# Edits to a Minibinder Against NinB, with Reasoning

The target is the NinB protein from Rhodanobacteraceae; the sequence shown may be one domain of it.

Target sequence: MTQTFTLNAGGVERADVMASAVRFIAGLPGSKSWKVEIKESRKGRTLDQNAALWAVAYPPLREATGHSVEDLHEYFCGEYFGWTEYEVMGNPRSRPIRTTTTGEDGKRDLIDARTFSDFYATVQRIAAGMGVIIPDPDPFHGDAGRWAA

Starting binder sequence: SEERIKKYLLRYFKILKEPYEERKKSENLSEEDLEYIEDIRFALQYLLKLYEKYLPNSEVDEEDQEMLDFLNQ

Predicted complex (target, then binder):
């Protein structure tokens, strides 16, 4: 079992979490060998990027096309990552090689923040070609009063 | 204007609410179903974050309250 402490950027409880992590490490039995792994947490950023995809990008496309957000997601994943071909009962079928959150093996595997940004921009570009304007993930930022007026 | 921001957020809330509730009614939820439900739940929370960021002092009308009640359950 692995114990995890997340030090969120700008979090009000960051100092308390740090103290808890130090206390935990200090309490580990000296009779055993321990591995301490430290890595950059990308969970908040990539989770926000994924949330924006579903909340900001797909709804305008659903309104314009009538396709479900599920079908839109499948389409864009297949166009972005590629399609894999297979057969069911002799009928050819396709599915995306992977999605933004599910790897080729079917397990949860979020693409990194740079790739999320490129994926979102690709959806925006394709939508623009259909006459659909998808705003950036924070749709009211900057000129919010101007857009909202 | 706050009016346009509210209309935007309420419209997209309704679009996301439907598939969220429909998928949750399924009797036998697969892991793929649960992951999809979670993705939409995070998307709904993203709309709440936008509401709180851009409408912190606006008057809450009946439709706003319905959305907020749903998101806080």
């Amino acid at each position: 079992m692995t114990q995890t402490f997340t030090l969120n950027a700008g979090g009000v409880e960051r100092a308390d979490v740090m103290a808890s992590a130090v206390r935990f490490i200090a309490g580990l039995p000296g009779s055993k060998s321990w591995k301490v792994e430290i890595k950059e947490s990308r969970k908040g950023r990539t989770l926000d990027q994924n949330a924006a995809l579903w909340a900001v990008a797909y709804p305008p496309l659903r309104e314009a096309t009538g396709h479900s957000v599920e079908d839109l997601h499948e389409y864009f994943c297949g166009e972005y990552f590629g399609w894999t071909e297979y057969e069911v009962m002799g009928n050819p079928r396709s599915r995306p090689i992977r999605t933004t959150t599910t790897g080729e093996d079917g397990k949860r595997d979020l693409i990194d923040a740079r790739t999320f940004s490129d994926f979102y921009a690709t959806v925006q570009r394709i939508a623009a070609g259909m006459g659909v304007i998808i705003p950036d993930p924070d749709p009211f930022h900057g000129d919010a009063g101007r857009w909202a007026a | 204007s706050e009016e346009r921001i509210k209309k935007y957020l309420l419209r997209y809330f309704k679009i996301l609410k439907e598939p969220y509730e429909e998928r949750k009614k399924s009797e036998n939820l697969s892991e793929e179903d649960l992951e999809y439900i979670e993705d939409i739940r995070f998307a709904l929370q993203y709309l709440l974050k936008l509401y709180e960021k851009y409408l912190p002092n606006s008057e809450v009308d009946e439709e706003d309250q319905e959305m907020l009640d749903f998101l806080n359950q």

All structures and binding outcomes in this document are computed: they are predictions from a model, not measurements from a laboratory.

## S1F/D39Y

Problem: The starting design is the current lead. Ser1, in the binder's leading loop, becomes Phe, and Asp39, on its second helix, becomes Tyr. What do two added aromatic rings do?

Solution: The pair is expected to hurt badly, so the lead stands. Phe1 gains packing against the target's Trp147, where Ser1 made almost no contact. Asp39 hydrogen-bonds to the target's Asn50 and rests on Trp54; Tyr39 keeps Trp54 but trades Asn50 for a hydrogen bond to Thr101. Binder Arg4 also loses Ala148. Perhaps the new contacts do not repay the lost polar one.

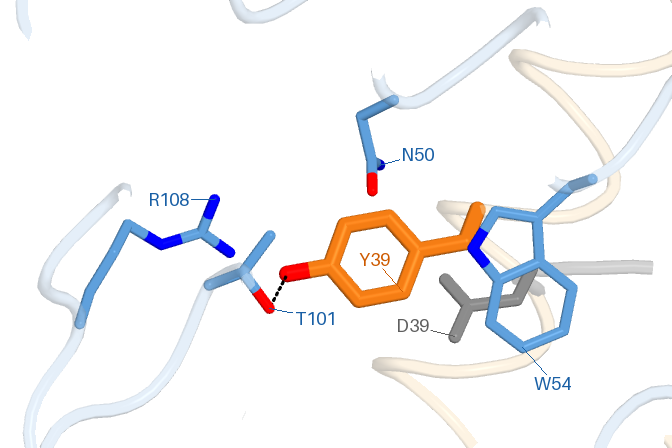
D39Y, with the old side chain gray, the new one orange and the target's Asn50, Trp54, Thr101 and Arg108 blue. Each close-up shows one of several predicted models, with close polar atoms joined by dashes; the description keeps to bonds found in a majority of the models.

## S1R/R11I/L16M/K49I

Problem: Ser1 gains a positive charge, while Arg11 on helix 1 and Lys49 on helix 2 lose theirs to Ile. Leu16 on helix 1 becomes Met. How does the shift of charge fare?

Solution: It is expected to hurt badly, and nothing is carried forward. In the lead, Arg11 forms a salt bridge with the target's Glu63 and Lys49 forms one with Asp48, while Leu16 packs on Ala55. The model finds no reliable placement for the variant, so its own contacts are unknown. A likely factor is that Ile cannot answer either acid.

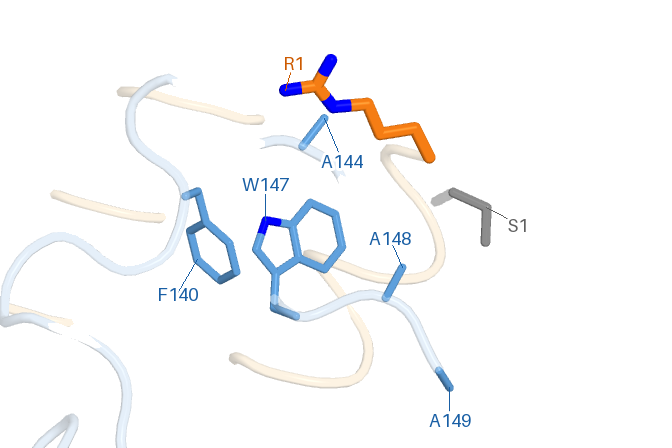
S1R, with the target's Phe140, Ala144, Trp147, Ala148 and Ala149.

## R4W/L16R/L47I/Y54W

Problem: On helix 1, Arg4 becomes Trp and Leu16 becomes Arg. On helix 2, Leu47 becomes Ile and Tyr54 becomes Trp. Can charge and bulk be redistributed this way?

Solution: This set, too, is expected to hurt badly, and the lead is kept. Leu16 and Leu47 both pack on the target's Ala55. Tyr54 hydrogen-bonds to Asp138 and to the backbone of His141, and packs on Asp138, Phe140 and Ala144. No trustworthy pose emerges for the variant. Placing a charged Arg16 at a nonpolar contact may be part of the trouble.

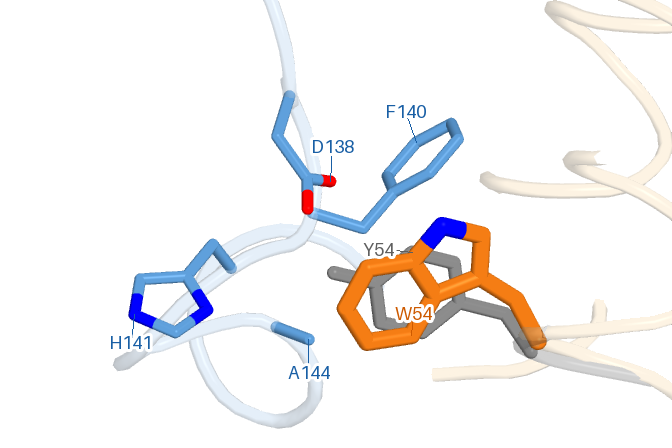
Y54W, laid onto the earlier design's pose, with the target's Asp138, Phe140, His141 and Ala144.

## I5W/Y12M/Y46E

Problem: Helix 1 takes Trp for Ile5 and Met for Tyr12, and helix 2 takes Glu for Tyr46. What follows from swapping one aromatic residue for an acid?

Solution: The round is expected to hurt severely, leaving the lead unchanged. Tyr46 packs on the target's Ala51, Ala52, Ala55 and Val56 and hydrogen-bonds to the backbone of Pro137. Ile5 packs on Phe140, and Tyr12 on Pro59 and Pro60. The variant's position is too uncertain to read. Glu46 is probably a poor match for so nonpolar a patch.

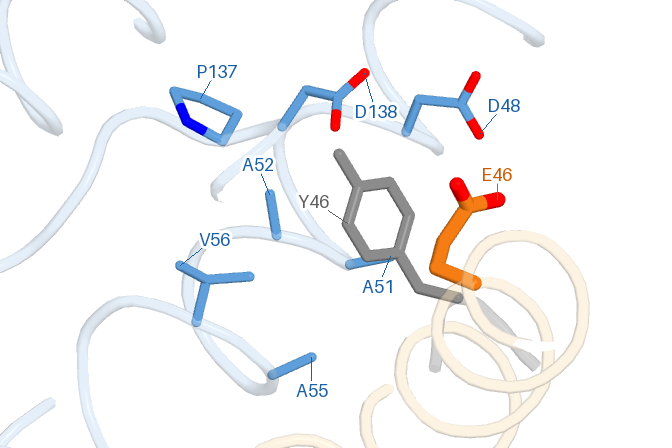
Y46E, laid onto the earlier design's pose, with the target's Asp48, Ala51, Ala52, Ala55, Val56, Pro137 and Asp138.

## L9E/L50I

Problem: Leu9 on helix 1 becomes acidic Glu, and Leu50 on helix 2 becomes its isomer Ile. Does the binder tolerate the pair?

Solution: It is expected to hurt badly; both leucines stay. Leu9 packs on the target's Phe140 and Leu50 on Pro139. The model offers no dependable arrangement for the altered binder. The charge of Glu9, set against an aromatic ring, is the more plausible culprit, though the two edits are not separated.

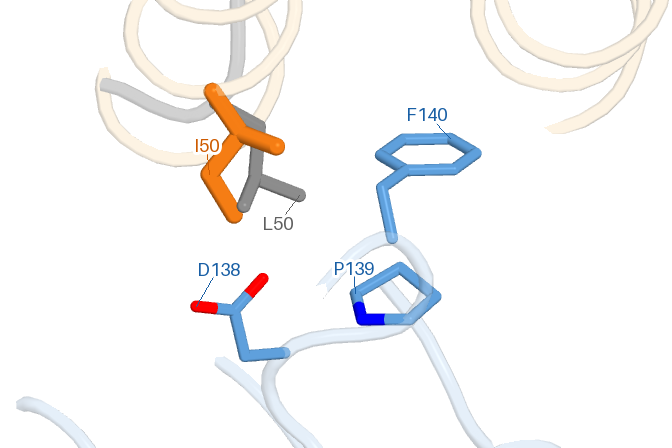
L50I, laid onto the earlier design's pose, with the target's Asp138, Pro139 and Phe140.

## I5W/Y12L/Y54I

Problem: Ile5 becomes Trp again, this time with Leu at Tyr12 and Ile at Tyr54. Does a large ring on helix 1 make up for two lost on the binder?

Solution: The set is expected to hurt plainly, and the lead remains. Trp5 keeps the target's Phe140 and adds Pro139 and Trp147, and Leu12 still packs on Pro59 and Pro60. Ile54, however, retains only Phe140, losing both hydrogen bonds. Arg4 and Tyr8 lose contacts as well. An inference is that Ile54, having no polar group in its side chain, cannot replace what Tyr54 offers Asp138.

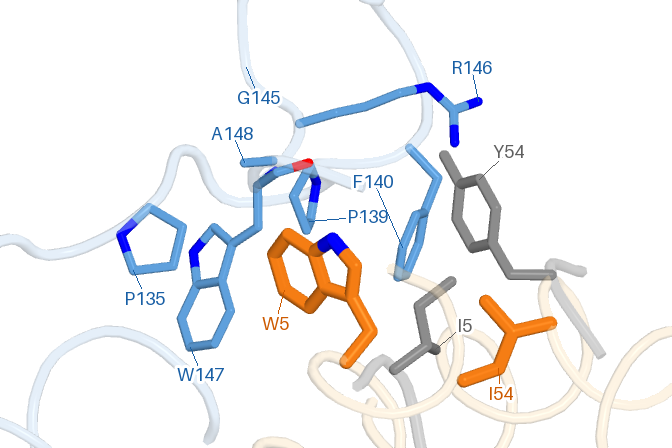
I5W and Y54I, with the target's Pro135, Pro139, Phe140, Gly145, Arg146, Trp147 and Ala148.

## S1A/I5S/P19F/L47I

Problem: Ser1 becomes Ala, Ile5 becomes small polar Ser, Pro19 on helix 1 becomes Phe, and Leu47 becomes Ile. Where does this mixture lead?

Solution: It is expected to hurt badly, so none of the four is adopted. Ile5 packs on the target's Phe140 and Leu47 on Ala55, whereas Ser1 and Pro19 have only marginal contact, with Gly145 and Val69. The variant cannot be placed with confidence. Ser5 probably offers Phe140 too little nonpolar surface.

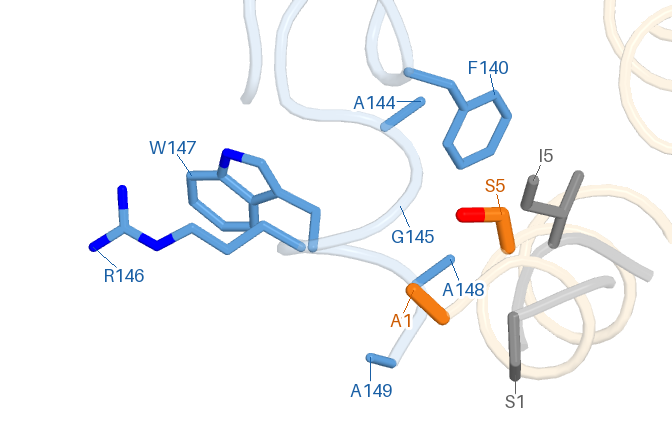
S1A and I5S, laid onto the earlier design's pose, with the target's Phe140, Ala144, Gly145, Arg146, Trp147, Ala148 and Ala149.

## L10H/F42G

Problem: Leu10 on helix 1 becomes His, and Phe42 on helix 2 becomes Gly. What happens when two large nonpolar side chains go?

Solution: The pair is expected to help, and both edits carry forward into the current lead. Neither Leu10 nor His10 holds a steady contact with the target, and residue 42 only grazes the target's Ala51 before and after. The contacts therefore do not explain the gain.

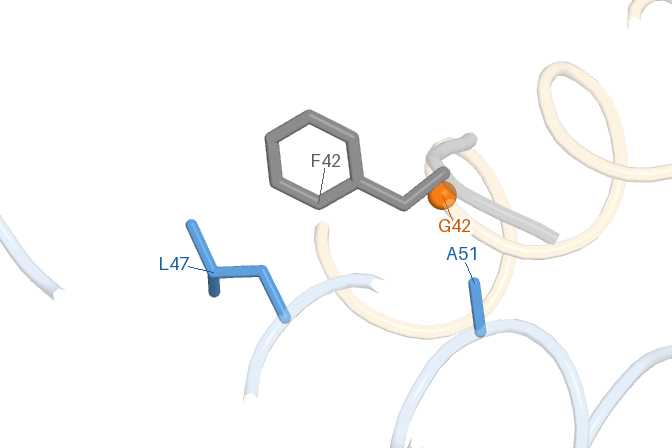
F42G, with the target's Leu47 and Ala51.

## R4I/Y8L/Y36L

Problem: Starting now from the lead with His10 and Gly42, Arg4 becomes Ile, while Tyr8 on helix 1 and Tyr36 on helix 2 become Leu. Do aliphatic side chains serve as well?

Solution: Little change is expected, and the lead is retained. Ile4 loses Arg4's contacts with the target's Ala149, including a hydrogen bond to its backbone. Leu8 keeps Phe140 but drops Pro139, and Leu36 keeps both Trp54 and Glu70. Elsewhere, Arg11 and Leu50 each lose a packing contact, and binder Glu22 comes near the like-charged Glu70. Leu is perhaps nonpolar and large enough to preserve the main contacts at 8 and 36.

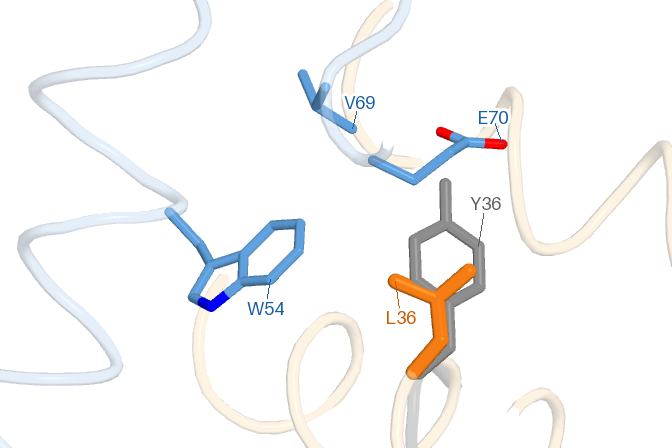
Y36L, with the target's Trp54, Val69 and Glu70.

## I15F/L16K/Y54K

Problem: Neighbours Ile15 and Leu16 on helix 1 become Phe and Lys, and Tyr54 becomes Lys. How do two new positive charges sit?

Solution: They are expected to hurt badly along with I15F, and the lead holds. Ile15 packs on the target's Pro59 and Glu63, Leu16 on Ala55. Tyr54 packs on Asp138 and Phe140 and hydrogen-bonds to Asp138 and the backbone of His141. No firm pose is available for the variant. Lys16 may fail because it brings charge to a nonpolar contact.

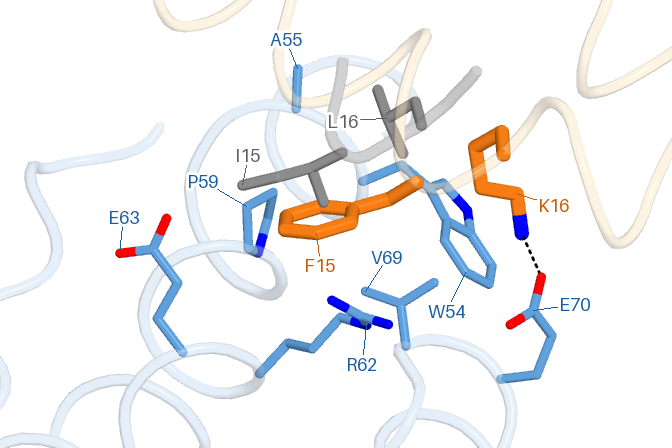
I15F and L16K, with the target's Trp54, Ala55, Pro59, Arg62, Glu63, Val69 and Glu70.

## I15V/Y46E

Problem: Ile15 is trimmed to Val, and Tyr46 becomes Glu, now with a different partner edit. What does this combination do?

Solution: The pair is expected to hurt severely, and neither edit is kept. Ile15 packs on the target's Pro59 and Glu63. Tyr46 covers Ala51, Ala52, Ala55, Val56 and Pro137, and hydrogen-bonds to the Pro137 backbone. The model cannot settle the variant's position. As before, an acid among mostly nonpolar neighbours is a reasonable suspect.

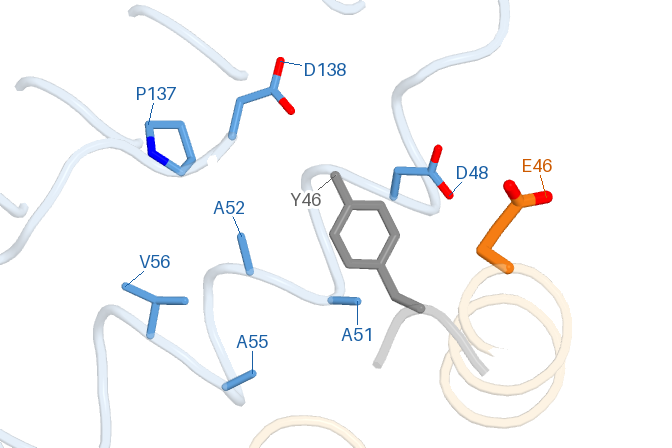
Y46E, with the target's Asp48, Ala51, Ala52, Ala55, Val56, Pro137 and Asp138.

## I5L/D39Y

Problem: Ile5 becomes its isomer Leu, and Asp39 becomes Tyr once more. How does the lead respond?

Solution: The round is expected to hurt badly, so Ile5 and Asp39 remain. Ile5 packs on the target's Phe140; Asp39 hydrogen-bonds to Asn50 and packs on Trp54. The variant's contacts cannot be established. Tyr is much larger than Asp, which may disturb this spot, but the I5L contribution is unresolved.

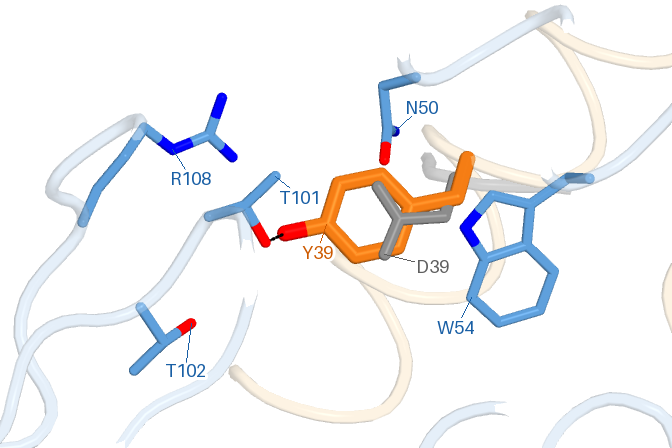
D39Y, with the target's Asn50, Trp54, Thr101, Thr102 and Arg108.

## R11E/Y46M/K49A

Problem: Arg11 reverses its charge to Glu, Tyr46 becomes Met, and Lys49 becomes Ala. What is the combined effect?

Solution: It is expected to hurt badly, with no edit taken up. The lead pairs Arg11 with the target's Glu63 and Lys49 with Asp48, while Tyr46 packs on the alanines, Val56 and Pro137 and hydrogen-bonds to the Pro137 backbone. The variant has no dependable pose. Glu11 would probably repel Glu63.

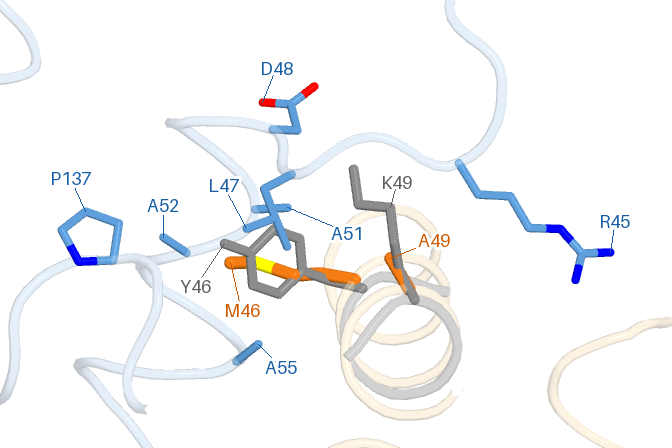
Y46M and K49A, with the target's Arg45, Leu47, Asp48, Ala51, Ala52, Ala55 and Pro137.

## I5Y/Y46M

Problem: Ile5 becomes Tyr and Tyr46 becomes Met, so an aromatic residue appears on helix 1 as one leaves helix 2. Does the trade balance?

Solution: It is expected to hurt badly, and the lead stays put. Ile5's packing on the target's Phe140 and Tyr46's broad contact with Ala51, Ala52, Ala55, Val56 and Pro137 are both put at risk, and no reliable pose shows what replaces them. Met is nonpolar but lacks a hydroxyl, so it presumably cannot replace the hydrogen bond to the Pro137 backbone.

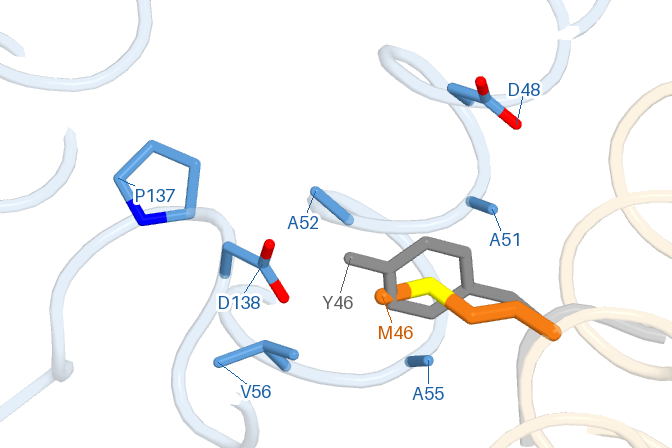
Y46M, with the target's Asp48, Ala51, Ala52, Ala55, Val56, Pro137 and Asp138.

## R11K/D39N/E59P

Problem: Arg11 becomes Lys, Asp39 becomes Asn, and the binder's Glu59, in a loop, becomes Pro. What do two close substitutions and a proline do?

Solution: The set is expected to help, and all three edits join the current lead. Lys11 keeps the salt bridge with the target's Glu63, though not the packing. Asn39 keeps its hydrogen bond to Asn50 and its packing on Trp54. Binder Pro59 has no steady target contact. Nearby, Leu16 gains the target's Pro59, Glu35 a hydrogen bond to Thr101 and Tyr36 Val69, while Ile15 loses Glu63. The conserved charge at 11 and polarity at 39 plausibly preserve the interface, but the gain has no single owner.

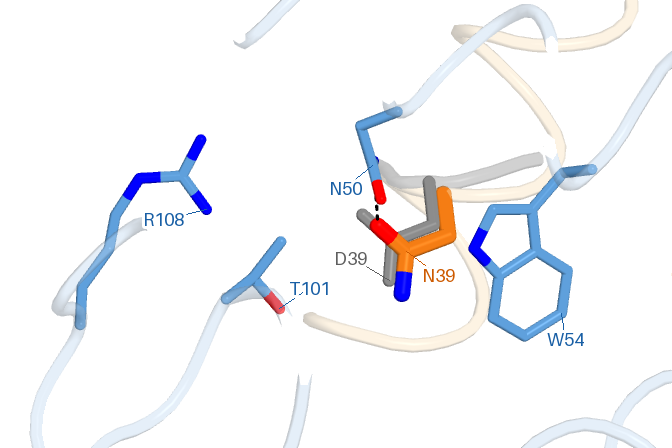
D39N, with the target's Asn50, Trp54, Thr101 and Arg108.

## R4Y/L16A/Y46R/L50F

Problem: Arg4 becomes Tyr, Leu16 shrinks to Ala, Tyr46 becomes Arg and Leu50 becomes Phe. Can the updated lead absorb all four?

Solution: They are expected to hurt badly, and the lead is unchanged. Arg4 has only slight contact with the target's Ala148 here. Leu16 packs on Pro59, Leu50 on Pro139 and Phe140, and Tyr46 on Ala51, Ala52, Ala55 and Val56, with its hydrogen bond to the Pro137 backbone. The variant's pose is unclear. Charged Arg46 likely suits the nonpolar patch poorly.

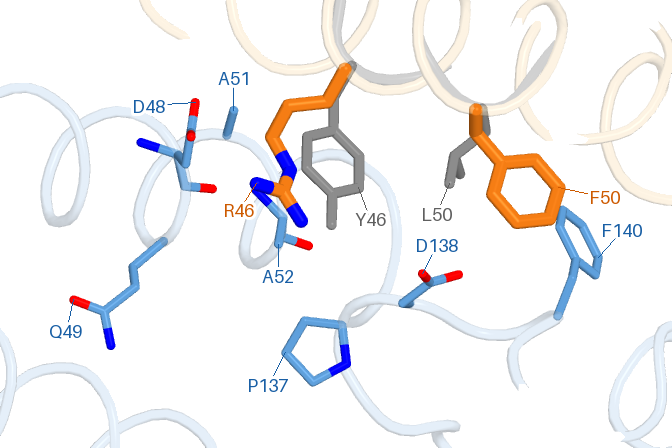
Y46R and L50F, laid onto the earlier design's pose, with the target's Asp48, Gln49, Ala51, Ala52, Pro137, Asp138 and Phe140.

## Y8F/Y12A/E31D/A43G

Problem: On helix 1, Tyr8 loses its hydroxyl to become Phe and Tyr12 shrinks to Ala. On helix 2, Glu31 becomes Asp and Ala43 becomes Gly. What does the slimmer binder do?

Solution: It is expected to help, and all four edits enter the current lead. Phe8 keeps the target's Phe140 and exchanges Pro139 for Val56 and Pro135. Ala12 keeps Pro59 but not Pro60. Residue 31 has no steady contact, and Gly43 only brushes Ala51, Trp54 and Ala55. Leu16 moves from Pro59 to Trp54, Arg23 adds packing on Glu70, Tyr54 adds His141, and Tyr36 loses Val69. Smaller side chains may permit a closer fit, but no edit can be credited alone.

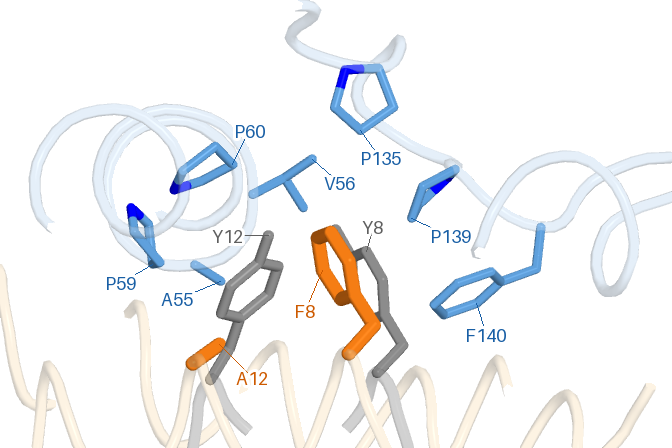
Y8F and Y12A, with the target's Ala55, Val56, Pro59, Pro60, Pro135, Pro139 and Phe140.

## Y36F/K49M/Y54R

Problem: Three helix 2 residues change: Tyr36 becomes Phe, Lys49 becomes uncharged Met, and Tyr54 becomes Arg. Is moving the charge along the helix acceptable?

Solution: The round is expected to hurt plainly, and the lead is kept. Phe36 holds the target's Trp54 and Glu70 and adds Val69. Met49 loses the salt bridge with Asp48. Arg54 gains one with Asp138 and still packs on Phe140 and His141, but gives up the hydrogen bond to the His141 backbone. Arg4 and Arg23 each lose a packing contact, while Tyr46 gains Pro137. The unanswered charge of Asp48 is a likely cost.

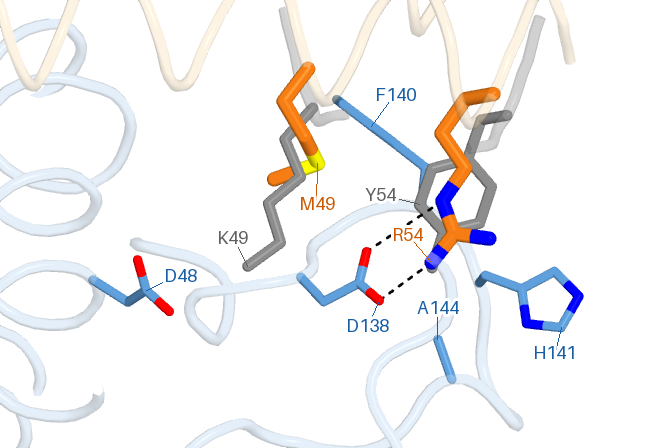
K49M and Y54R, with the target's Asp48, Asp138, Phe140, His141 and Ala144.

## R4I/L16I/R23H/G43Y

Problem: On helix 1, Arg4 and Leu16 become Ile and Arg23 becomes His. On helix 2, Gly43 becomes bulky Tyr. How does the lead take these?

Solution: They are expected to hurt badly, and none is retained. Arg4 packs on the target's Gly145, Leu16 on Trp54, and Arg23 both packs on and forms a salt bridge with Glu70. Gly43 lies lightly against Ala51, Trp54 and Ala55. No confident arrangement is found for the variant. Tyr43 may simply be too large for this close approach.

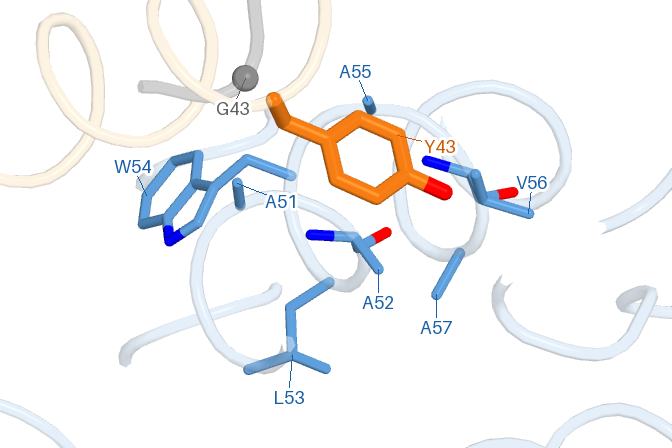
G43Y, laid onto the earlier design's pose, with the target's Ala51, Ala52, Leu53, Trp54, Ala55, Val56 and Ala57.

## The design that results

The best design is the lead formed by Y8F/Y12A/E31D/A43G, on top of L10H/F42G and R11K/D39N/E59P. It is predicted to bind far better than the starting design.

Final binder sequence: SEERIKKFLHKAFKILKEPYEERKKSENLSDEDLEYIENIRGGLQYLLKLYEKYLPNSPVDEEDQEMLDFLNQ

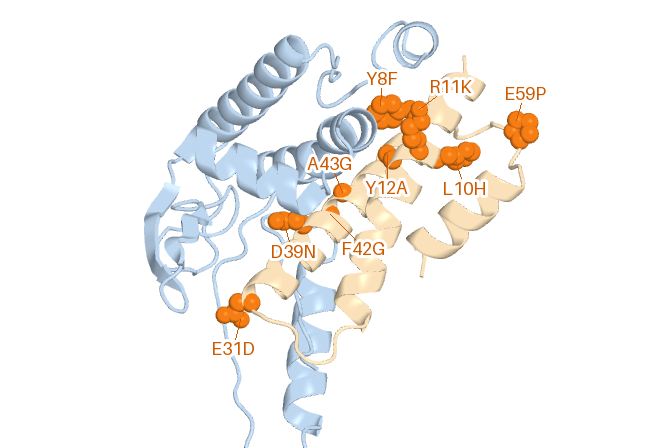
The whole final complex, with the target pale blue, the binder pale orange and the side chains that differ from the start as orange spheres.

## What this target wants from a binder

Every round combines edits, so these lessons are what the predictions favor, not proof about single residues.

The predictions favor Tyr at 46, where a ring meets the target's alanines and Val56 and a hydroxyl can reach the Pro137 backbone; Glu, Met and Arg all appear only in losing sets. Tyr54 likewise combines packing on Phe140 with hydrogen bonds to Asp138 and the His141 backbone, and Trp, Ile, Lys and Arg there all accompany losses.

Positive charges suit the target's acids: Lys11 opposite Glu63, Arg23 opposite Glu70, Lys49 opposite Asp48 and Lys53 opposite Asp138, the last never varied. Neutral or acidic replacements at 11 and 49 come only with losses. At 39, a compact polar residue, Asp or Asn, keeps Asn50 and Trp54, while both sets containing Tyr fare badly.

Nonpolar side chains serve at 5, 9, 15, 16, 47 and 50, facing Phe140, Pro139, Pro59, Trp54 and Ala55. Even similar replacements there sit in losing sets, so the existing Ile and Leu residues are the safer choice, though their individual weight is unknown. Positions 8 and 36 look more forgiving of nonpolar substitutes. Small residues are accepted at 12 and 43.

What to avoid, then, is charge on the nonpolar patches, loss of the basic partners, and bulk at 39 or 43.